Designing a minibinder against a family 3 O-methyltransferase

The starting design is a 66-residue minibinder that lays two helices against a family 3 O-methyltransferase, the second making most of the contact. All structures and binding outcomes here are computed predictions, not assay results.

Target sequence: MPTVPAWIEDYAMVVGPEPDDVIEEMDEYAAAEGFPTVGPAVGGWLEQFARMVDAESVFEFGSGYGYSAYWFARGLAADGEIVLTEVDEDELKLARDYLARGDFDTTIHYEHGDAIDIVEAYDGPFDIVLIDNEKTRYREAFEAVREKVAPGGIVVADNAIAGGGIDADAVRELLTGEREAANETTEGIASFVRAIHGDPRFAGSLLPVGEGVVVATRVD

Starting binder sequence: NEELIRHLIELIERLIDTKERLRQLEEQAAKEGKPSPRLRVMIAYYRNKAKLLTQEIAETIAKILA

Co-folded model of the target and the binder:
């Protein structure tokens, strides 16, 4: 029941930035392989976030074959940077190919491995952090990076409403105290939101687009 | 298993909605003859969503039957 209605998702995709040929190929690849992406509605918002915060530096926890990074690169300032992380070498190779075809001025660091380990090697600050790794580790990712988010920067997390067995109503009930337990992925999202709520440097909101996006802004 | 069955019902409802949306978009594409890049991206997105929902339905059934 608690999911973004399809007609709202359509509307978001129609309003959003025009996809180019590379995005079209990336969405066709996802469909052929059954690969979960943020989708074009959220992708358009990632581009908008980059423009809104005048982003120069992005770090991604879990980049896949570069779908989210491509959308960020479209909105980044000239000479912007993205740290793109992925555990699967084949996906990382595809990311290199797709990102190269965008002909961006962006410097992209292709990091093979666990993003939580990788972020230790980067001092930051980052203007945007995308959290899109294993949902049970979203809180761990936030805790690893929260000191490295620039003032006025944002943390963006996908799958806050749907995907991978997440139950949005159960997340809400965990957060209000109406429920004490749920499945692991649902508890992972709730734990992540609690970490945001517990840090006075961040103000969080839910953007109900695609499969749901949490946005947390550093406000100090 | 009450929560798993409730989740399964939700997934099925989403799949039905997704497939109907996909059918409408594919009909629009056929009428246009040469669909726009945006329409092609939307179709690809809903095709993938249907595939992913089908996978999650199968996984949820497996959990219910275990």
């Amino acid at each position: 029941m608690p999911t973004v209605p399809a007609w709202i998702e359509d509307y978001a995709m129609v309003v959003g930035p025009e996809p180019d040929d590379v995005i079209e190929e990336m969405d066709e690849y996802a469909a052929a392989e059954g690969f979960p992406t943020v989708g074009p509605a959220v992708g358009g918002w990632l581009e908008q976030f980059a423009r809104m915060v005048d982003a120069e530096s992005v770090f991604e926890f879990g980049s896949g074959y570069g779908y989210s990074a491509y959308w960020f690169a479209r909105g980044l300032a000239a000479d912007g940077e993205i740290v793109l992380t992925e555990v699967d070498e084949d996906e990382l190779k595809l990311a290199r190919d797709y990102l190269a075809r965008g002909d961006f001025d962006t410097t992209i660091h292709y990091e093979h491995g666990d993003a939580i380990d990788i972020v230790e090697a980067y001092d930051g600050p980052f203007d945007i952090v995308l959290i899109d790794n294993e949902k049970t580790r979203y809180r761990e990712a936030f805790e690893a990076v929260r000191e490295k988010v620039a003032p006025g920067g944002i943390v963006v997390a996908d799958n806050a409403i749907a995907g991978g067995g997440i139950d949005a109503d159960a997340v809400r009930e965990l957060l209000t105290g109406e429920r004490e337990a749920a499945n692991e992925t649902t508890e992972g999202i709730a734990s992540f939101v609690r970490a945001i709520h517990g840090d006075p440097r961040f103000a969080g909101s839910l953007l109900p687009v695609g499969e749901g996006v949490v946005v947390a802004t550093r406000v100090d | 298993n009450e929560e798993l069955i409730r989740h399964l019902i939700e997934l099925i409802e989403r799949l039905i909605d997704t497939k109907e949306r996909l059918r409408q978009l594919e009909e629009q594409a056929a009428k246009e003859g040469k669909p726009s890049p945006r329409l092609r991206v939307m179709i690809a997105y809903y095709r993938n969503k249907a595939k992913l929902l089908t996978q999650e339905i199968a996984e949820t059934i497996a959990k219910i039957l275990a």

One end of helix 2 faces an acidic surface, where binder Arg38 and Arg40 pair with target Glu18 and Glu24. In the middle, binder Val41, Met42 and Tyr45 cover target Met13, Val14, Pro19 and Pro40, and farther along, binder Asn48 and Lys51 hydrogen-bond to the target's backbone. Helix 1 rests more lightly, mostly near the target's N-terminus.

The first trial combines Thr18Val and Arg21Ser in helix 1. In terms of predicted binding, the pair is an improvement over the starting design. Binder position 18 has no steady target contact either way. Arg21 gives up its salt bridge to target Asp10, and the serine only grazes target Ala6, Trp7 and Asp10. Meanwhile, binder Asp17 settles against target Ala6, and binder Lys49 switches from target Glu9 to Glu211. The shorter side chain may let the binder seat differently, but neither mutation is tested alone. Both carry forward into the current lead.

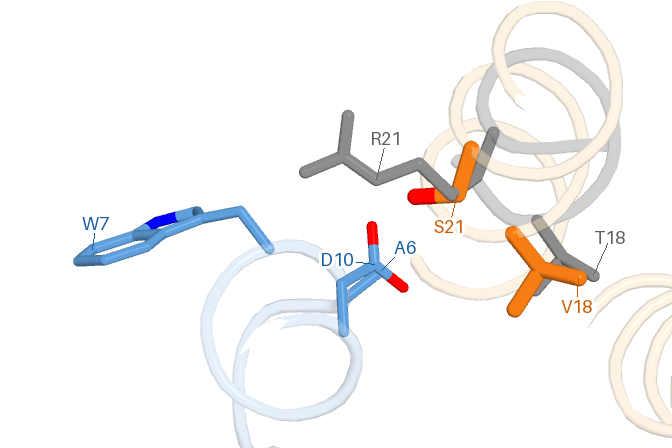
Arg21Ser and Thr18Val with target Ala6, Trp7 and Asp10, showing old side chains in gray, new ones in orange and target residues in blue. Dashes in these pictures mark polar contacts in a single prediction; some don't hold up in repeat predictions, and the text doesn't count them.

Next come Ala44Gly, Arg47Lys and Asn48Glu in helix 2. Judged against the current lead, they confer greatly diminished predicted binding. Gly44 loses the alanine's packing against target Asp27 and Glu28, while Lys47 hardly reaches the target. Glu48 trades the asparagine's hydrogen bonds to the backbone of target Ala30 and Phe35 for bonds to Thr37, and brings its charge close to target Asp27. Repulsion and a helix loosened by glycine could both contribute. The set is dropped.

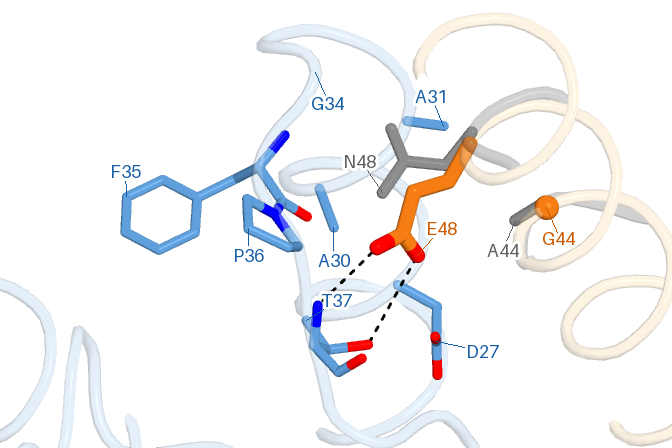
Asn48Glu and Ala44Gly with target Asp27, Ala30, Ala31, Phe35 and Thr37.

If you make Asn48Tyr alone, predicted binding goes down sharply. The ring lies against target Ala31, Gly34, Phe35 and Pro36, but the asparagine's backbone hydrogen bonds disappear, and binder Leu52 and Glu56 lose contact with target Pro36 and Gly165, respectively. This loop seems to suit a compact amide better than a bulky ring, and Asn48 stays.

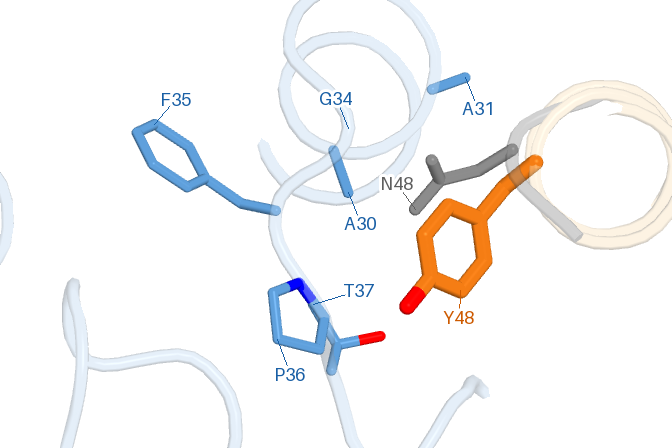
Asn48Tyr with target Ala30, Ala31 and the loop from Gly34 to Thr37.

In terms of modelled binding, Arg47Phe is neither a gain nor a loss. The arginine has no steady partner on the target, and the phenylalanine only brushes target Ala31. The position appears too peripheral to matter much, and the mutation is not kept.

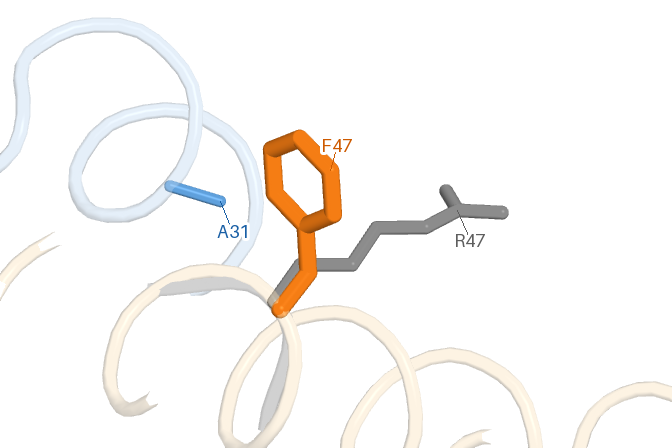
Arg47Phe beside target Ala31.

Judged against the current lead, Glu10Met with Glu56Ser confers no real change in predicted binding. In helix 1, Met10 removes a negative charge near target Asp167 and Asp169, and touches target Met1 and Thr3 instead of Pro2. In helix 2, Ser56 loses the glutamate's hydrogen bond to the backbone of target Gly165. The effects may cancel or may both be small, and neither mutation is retained.

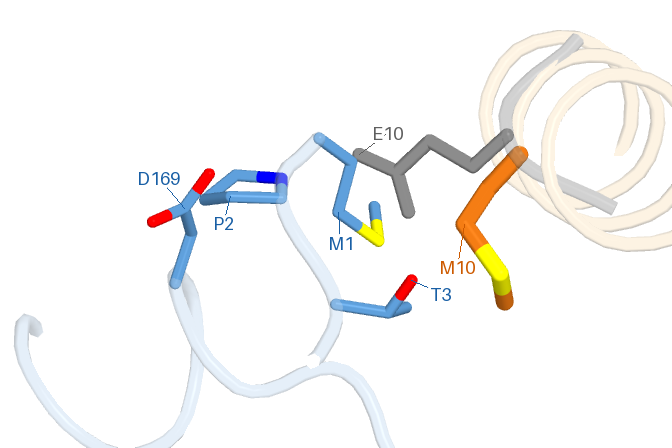
Glu10Met with target Met1, Pro2, Thr3 and Asp169.

If you make Ala44Pro and Asn48His together, predicted binding goes down. Pro44 keeps contact with target Glu28 but not Asp27, and His48 preserves the asparagine's packing without its backbone hydrogen bonds. Binder Arg38 also loses its bonds to the backbone of target Met13 and Gly16. A proline could distort helix 2, though its effect cannot be separated from the histidine's. Both are discarded.

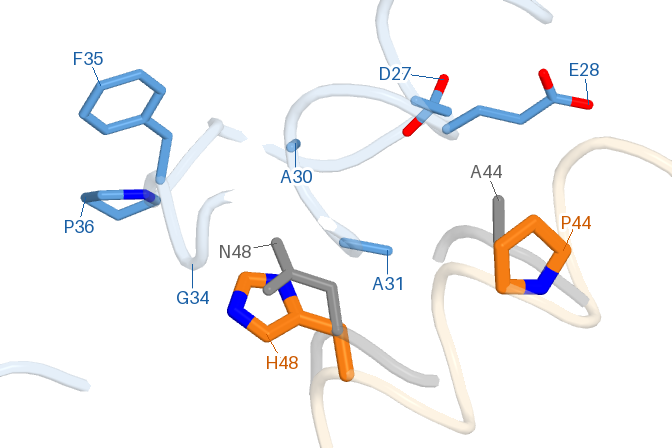
Asn48His and Ala44Pro with target Asp27, Glu28, Ala30, Ala31 and Phe35.

In terms of predicted binding, Lys49Arg comes out level with the current lead. The arginine bridges to target Glu9 as well as Glu211, but binder Arg14 leaves target Thr3, and binder Asn48 loses its bond to target Ala30. The added salt bridge brings no net benefit, so Lys49 remains.

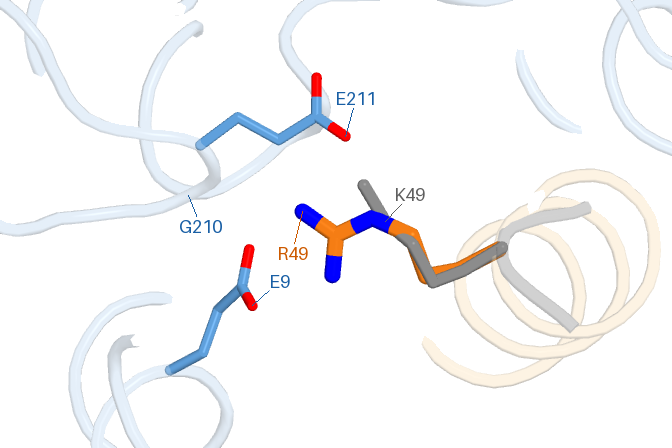
Lys49Arg with target Glu9, Gly210 and Glu211.

Judged against the current lead, Pro37Arg confers improved predicted binding. At the start of helix 2, the proline only skims target Pro19 and Glu24. The arginine stretches along target Pro19, Asp20 and Asp21 and forms a salt bridge with Glu24. A long, positive side chain plausibly suits this acidic patch in both reach and charge. Arg37 joins the current lead.

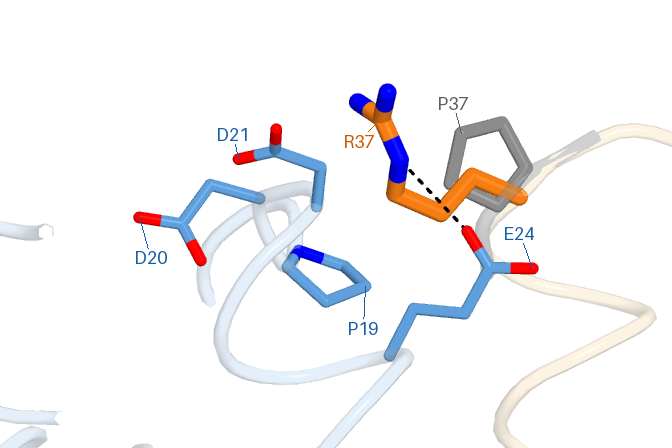
Pro37Arg with target Pro19, Asp20, Asp21 and Glu24.

If you make Ile9Arg and Glu10Phe in helix 1, predicted binding stays put. Binder position 9 makes no lasting target contact before or after. Phe10 exchanges contact with target Pro2 for Thr3 and Ala162, and with the glutamate gone, binder Arg6 pairs with target Asp167. These contacts look useful, so they don't explain the flat result. The current lead is unchanged.

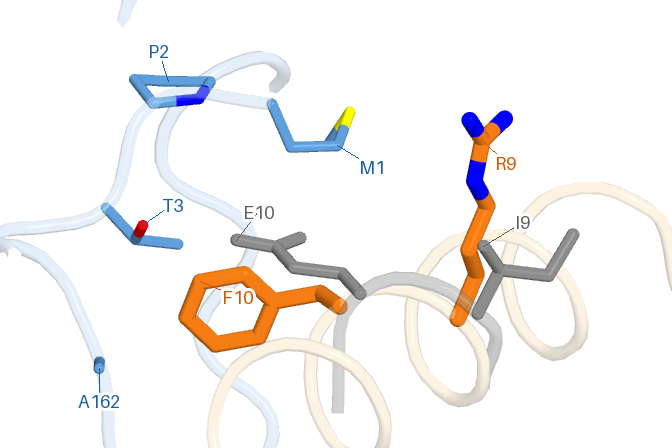
Glu10Phe and Ile9Arg with target Met1, Pro2, Thr3 and Ala162.

Glu10Phe by itself is neither a gain nor a loss in computed binding. The ring rests against target Met1, Thr3 and Ala162, while binder Glu3 loses its salt bridge to target Arg179. Taken with the methionine trial, this suggests that hydrophobic packing here offers little. Glu10 stays.

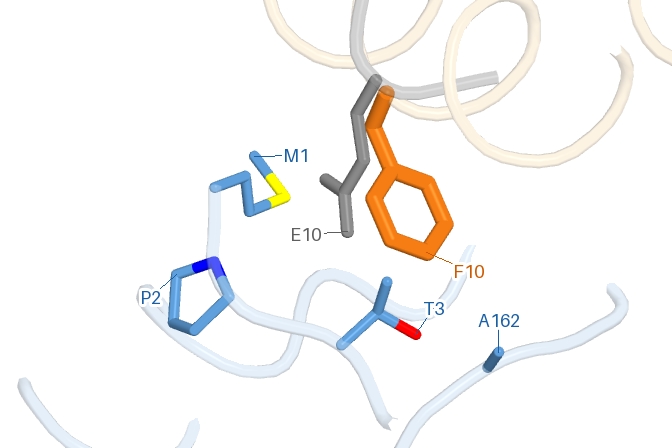
Glu10Phe with target Met1, Pro2, Thr3 and Ala162.

Judged against the current lead, Arg37Tyr confers much weaker predicted binding. The tyrosine covers the same target residues but cannot form the salt bridge to Glu24, which suggests that charge matters more than coverage. Proline lacked that bridge too, so the size of the drop may also reflect losses elsewhere: binder Asp17 leaves target Ala6, and binder Arg38 loses its bond to the backbone of target Met13. Arg37 is retained.

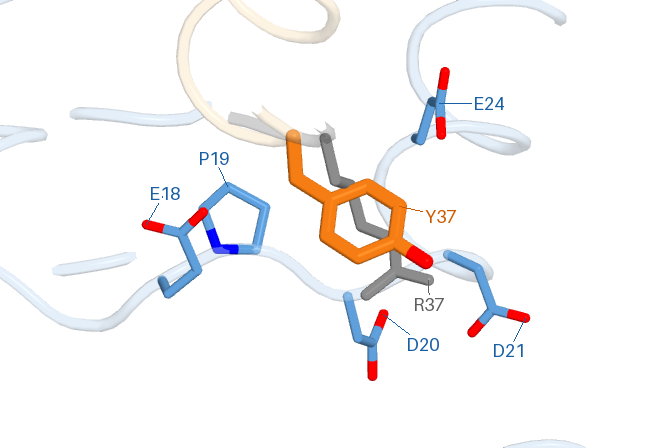
Arg37Tyr with target Glu18, Pro19, Asp20, Asp21 and Glu24.

If you make Ile9Arg, Tyr46Arg and Gln55Arg together, predicted binding goes up. In helix 2, Arg46 keeps the tyrosine's hydrogen bond to the backbone of target Ala6, gives up packing against Met13, and forms salt bridges with target Glu9 and Asp10. Arg55 reaches the backbone of target Gly34, where the glutamine had no steady contact, while Arg9 stays off the interface. Charge pairing by Arg46 is an attractive explanation, but no variant isolates it. All three carry forward.

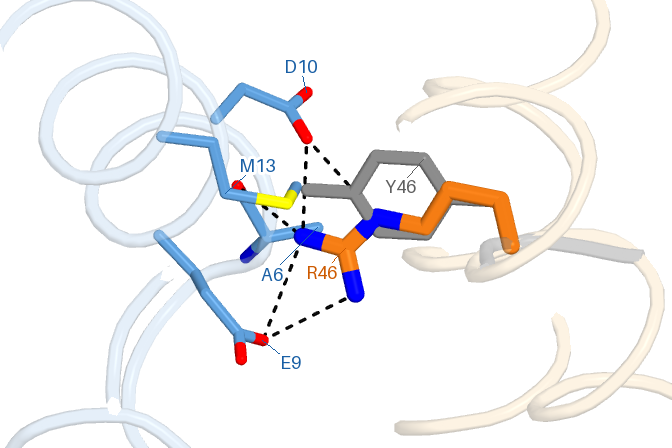
Tyr46Arg with target Ala6, Glu9, Asp10 and Met13.

In terms of predicted binding, Val41His is a large step backward from the current lead. The valine nestles among target Pro19, Glu24, Asp27 and Pro40. Histidine gains a hydrogen bond to target Asp27 but loses the Glu24 contact, and binder Arg38 loses its bond to the backbone of target Val14. The larger, polar ring probably fits this spot poorly, and Val41 stays.

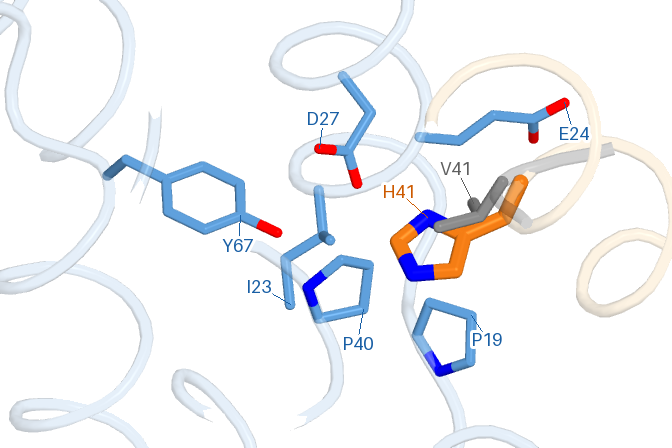
Val41His with target Pro19, Ile23, Glu24, Asp27, Pro40 and Tyr67.

Judged against the current lead, Glu3Asp with Glu56Asn confers no appreciable change in modelled binding. The shorter Asp3 no longer bridges to target Arg179, and Asn56 loses the hydrogen bond to target Gly165. These outlying contacts seem dispensable, but neither mutation is adopted.

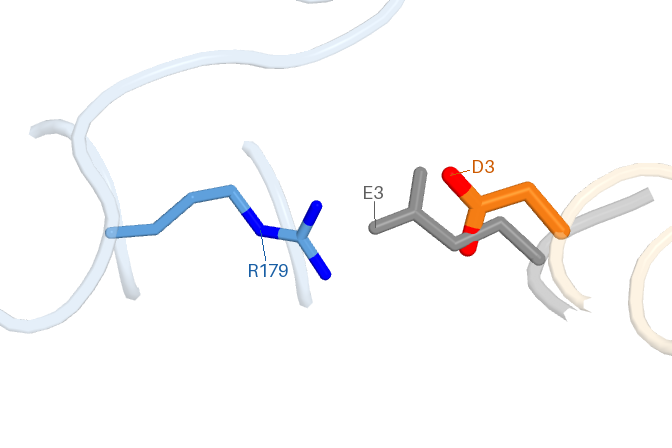
Glu3Asp beside target Arg179.

If you make Glu13Ala in helix 1, predicted binding holds steady. The glutamate leans on target Met1 and the alanine does not, so that contact apparently contributes little. Glu13 is left in place.

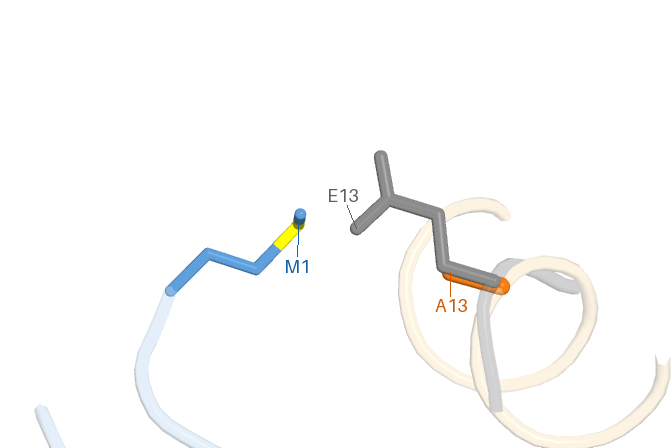
Glu13Ala beside target Met1.

The best design overall carries Ile9Arg, Thr18Val, Arg21Ser, Pro37Arg, Tyr46Arg and Gln55Arg. It is predicted to bind far better than the starting design, and its interface is modelled with confidence.

Final binder sequence: NEELIRHLRELIERLIDVKESLRQLEEQAAKEGKPSRRLRVMIAYRRNKAKLLTREIAETIAKILA

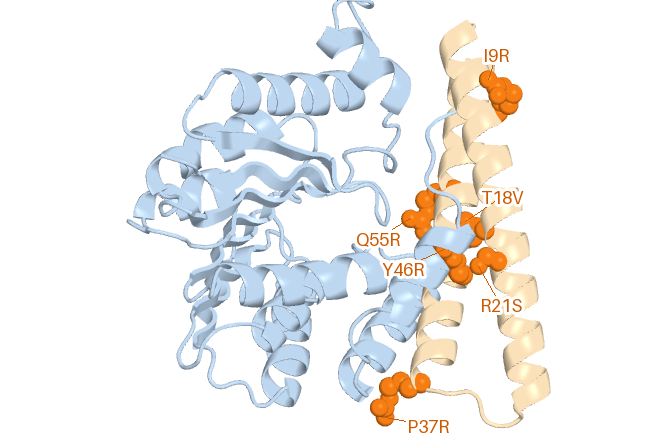
The whole final complex, with the target in pale blue, the binder in pale orange and side chains that differ from the start as orange spheres.

For this target, the predictions favor a helix 2 that meets the acidic patches with positive charge. The clearest case is binder Arg37 against target Glu24, alongside the original Arg38 and Arg40. Binder Arg46 and Arg55 are supported only as part of a group, as is the small Ser21 in helix 1. At the center, the favored binder has a compact, nonpolar Val41, with Met42 and Tyr45, neither of them varied, covering target Met13. Binder position 48 does best as asparagine, whose hydrogen bond to the backbone of target Phe35 is lost with every replacement tried.

Changes at binder positions 3, 10, 13, 47, 49 and 56 make little predicted difference. The predictions argue against tyrosine at 37 or 48 and histidine at 41, and, from combined mutations only, against helix-breaking residues at 44 and glutamate or histidine at 48.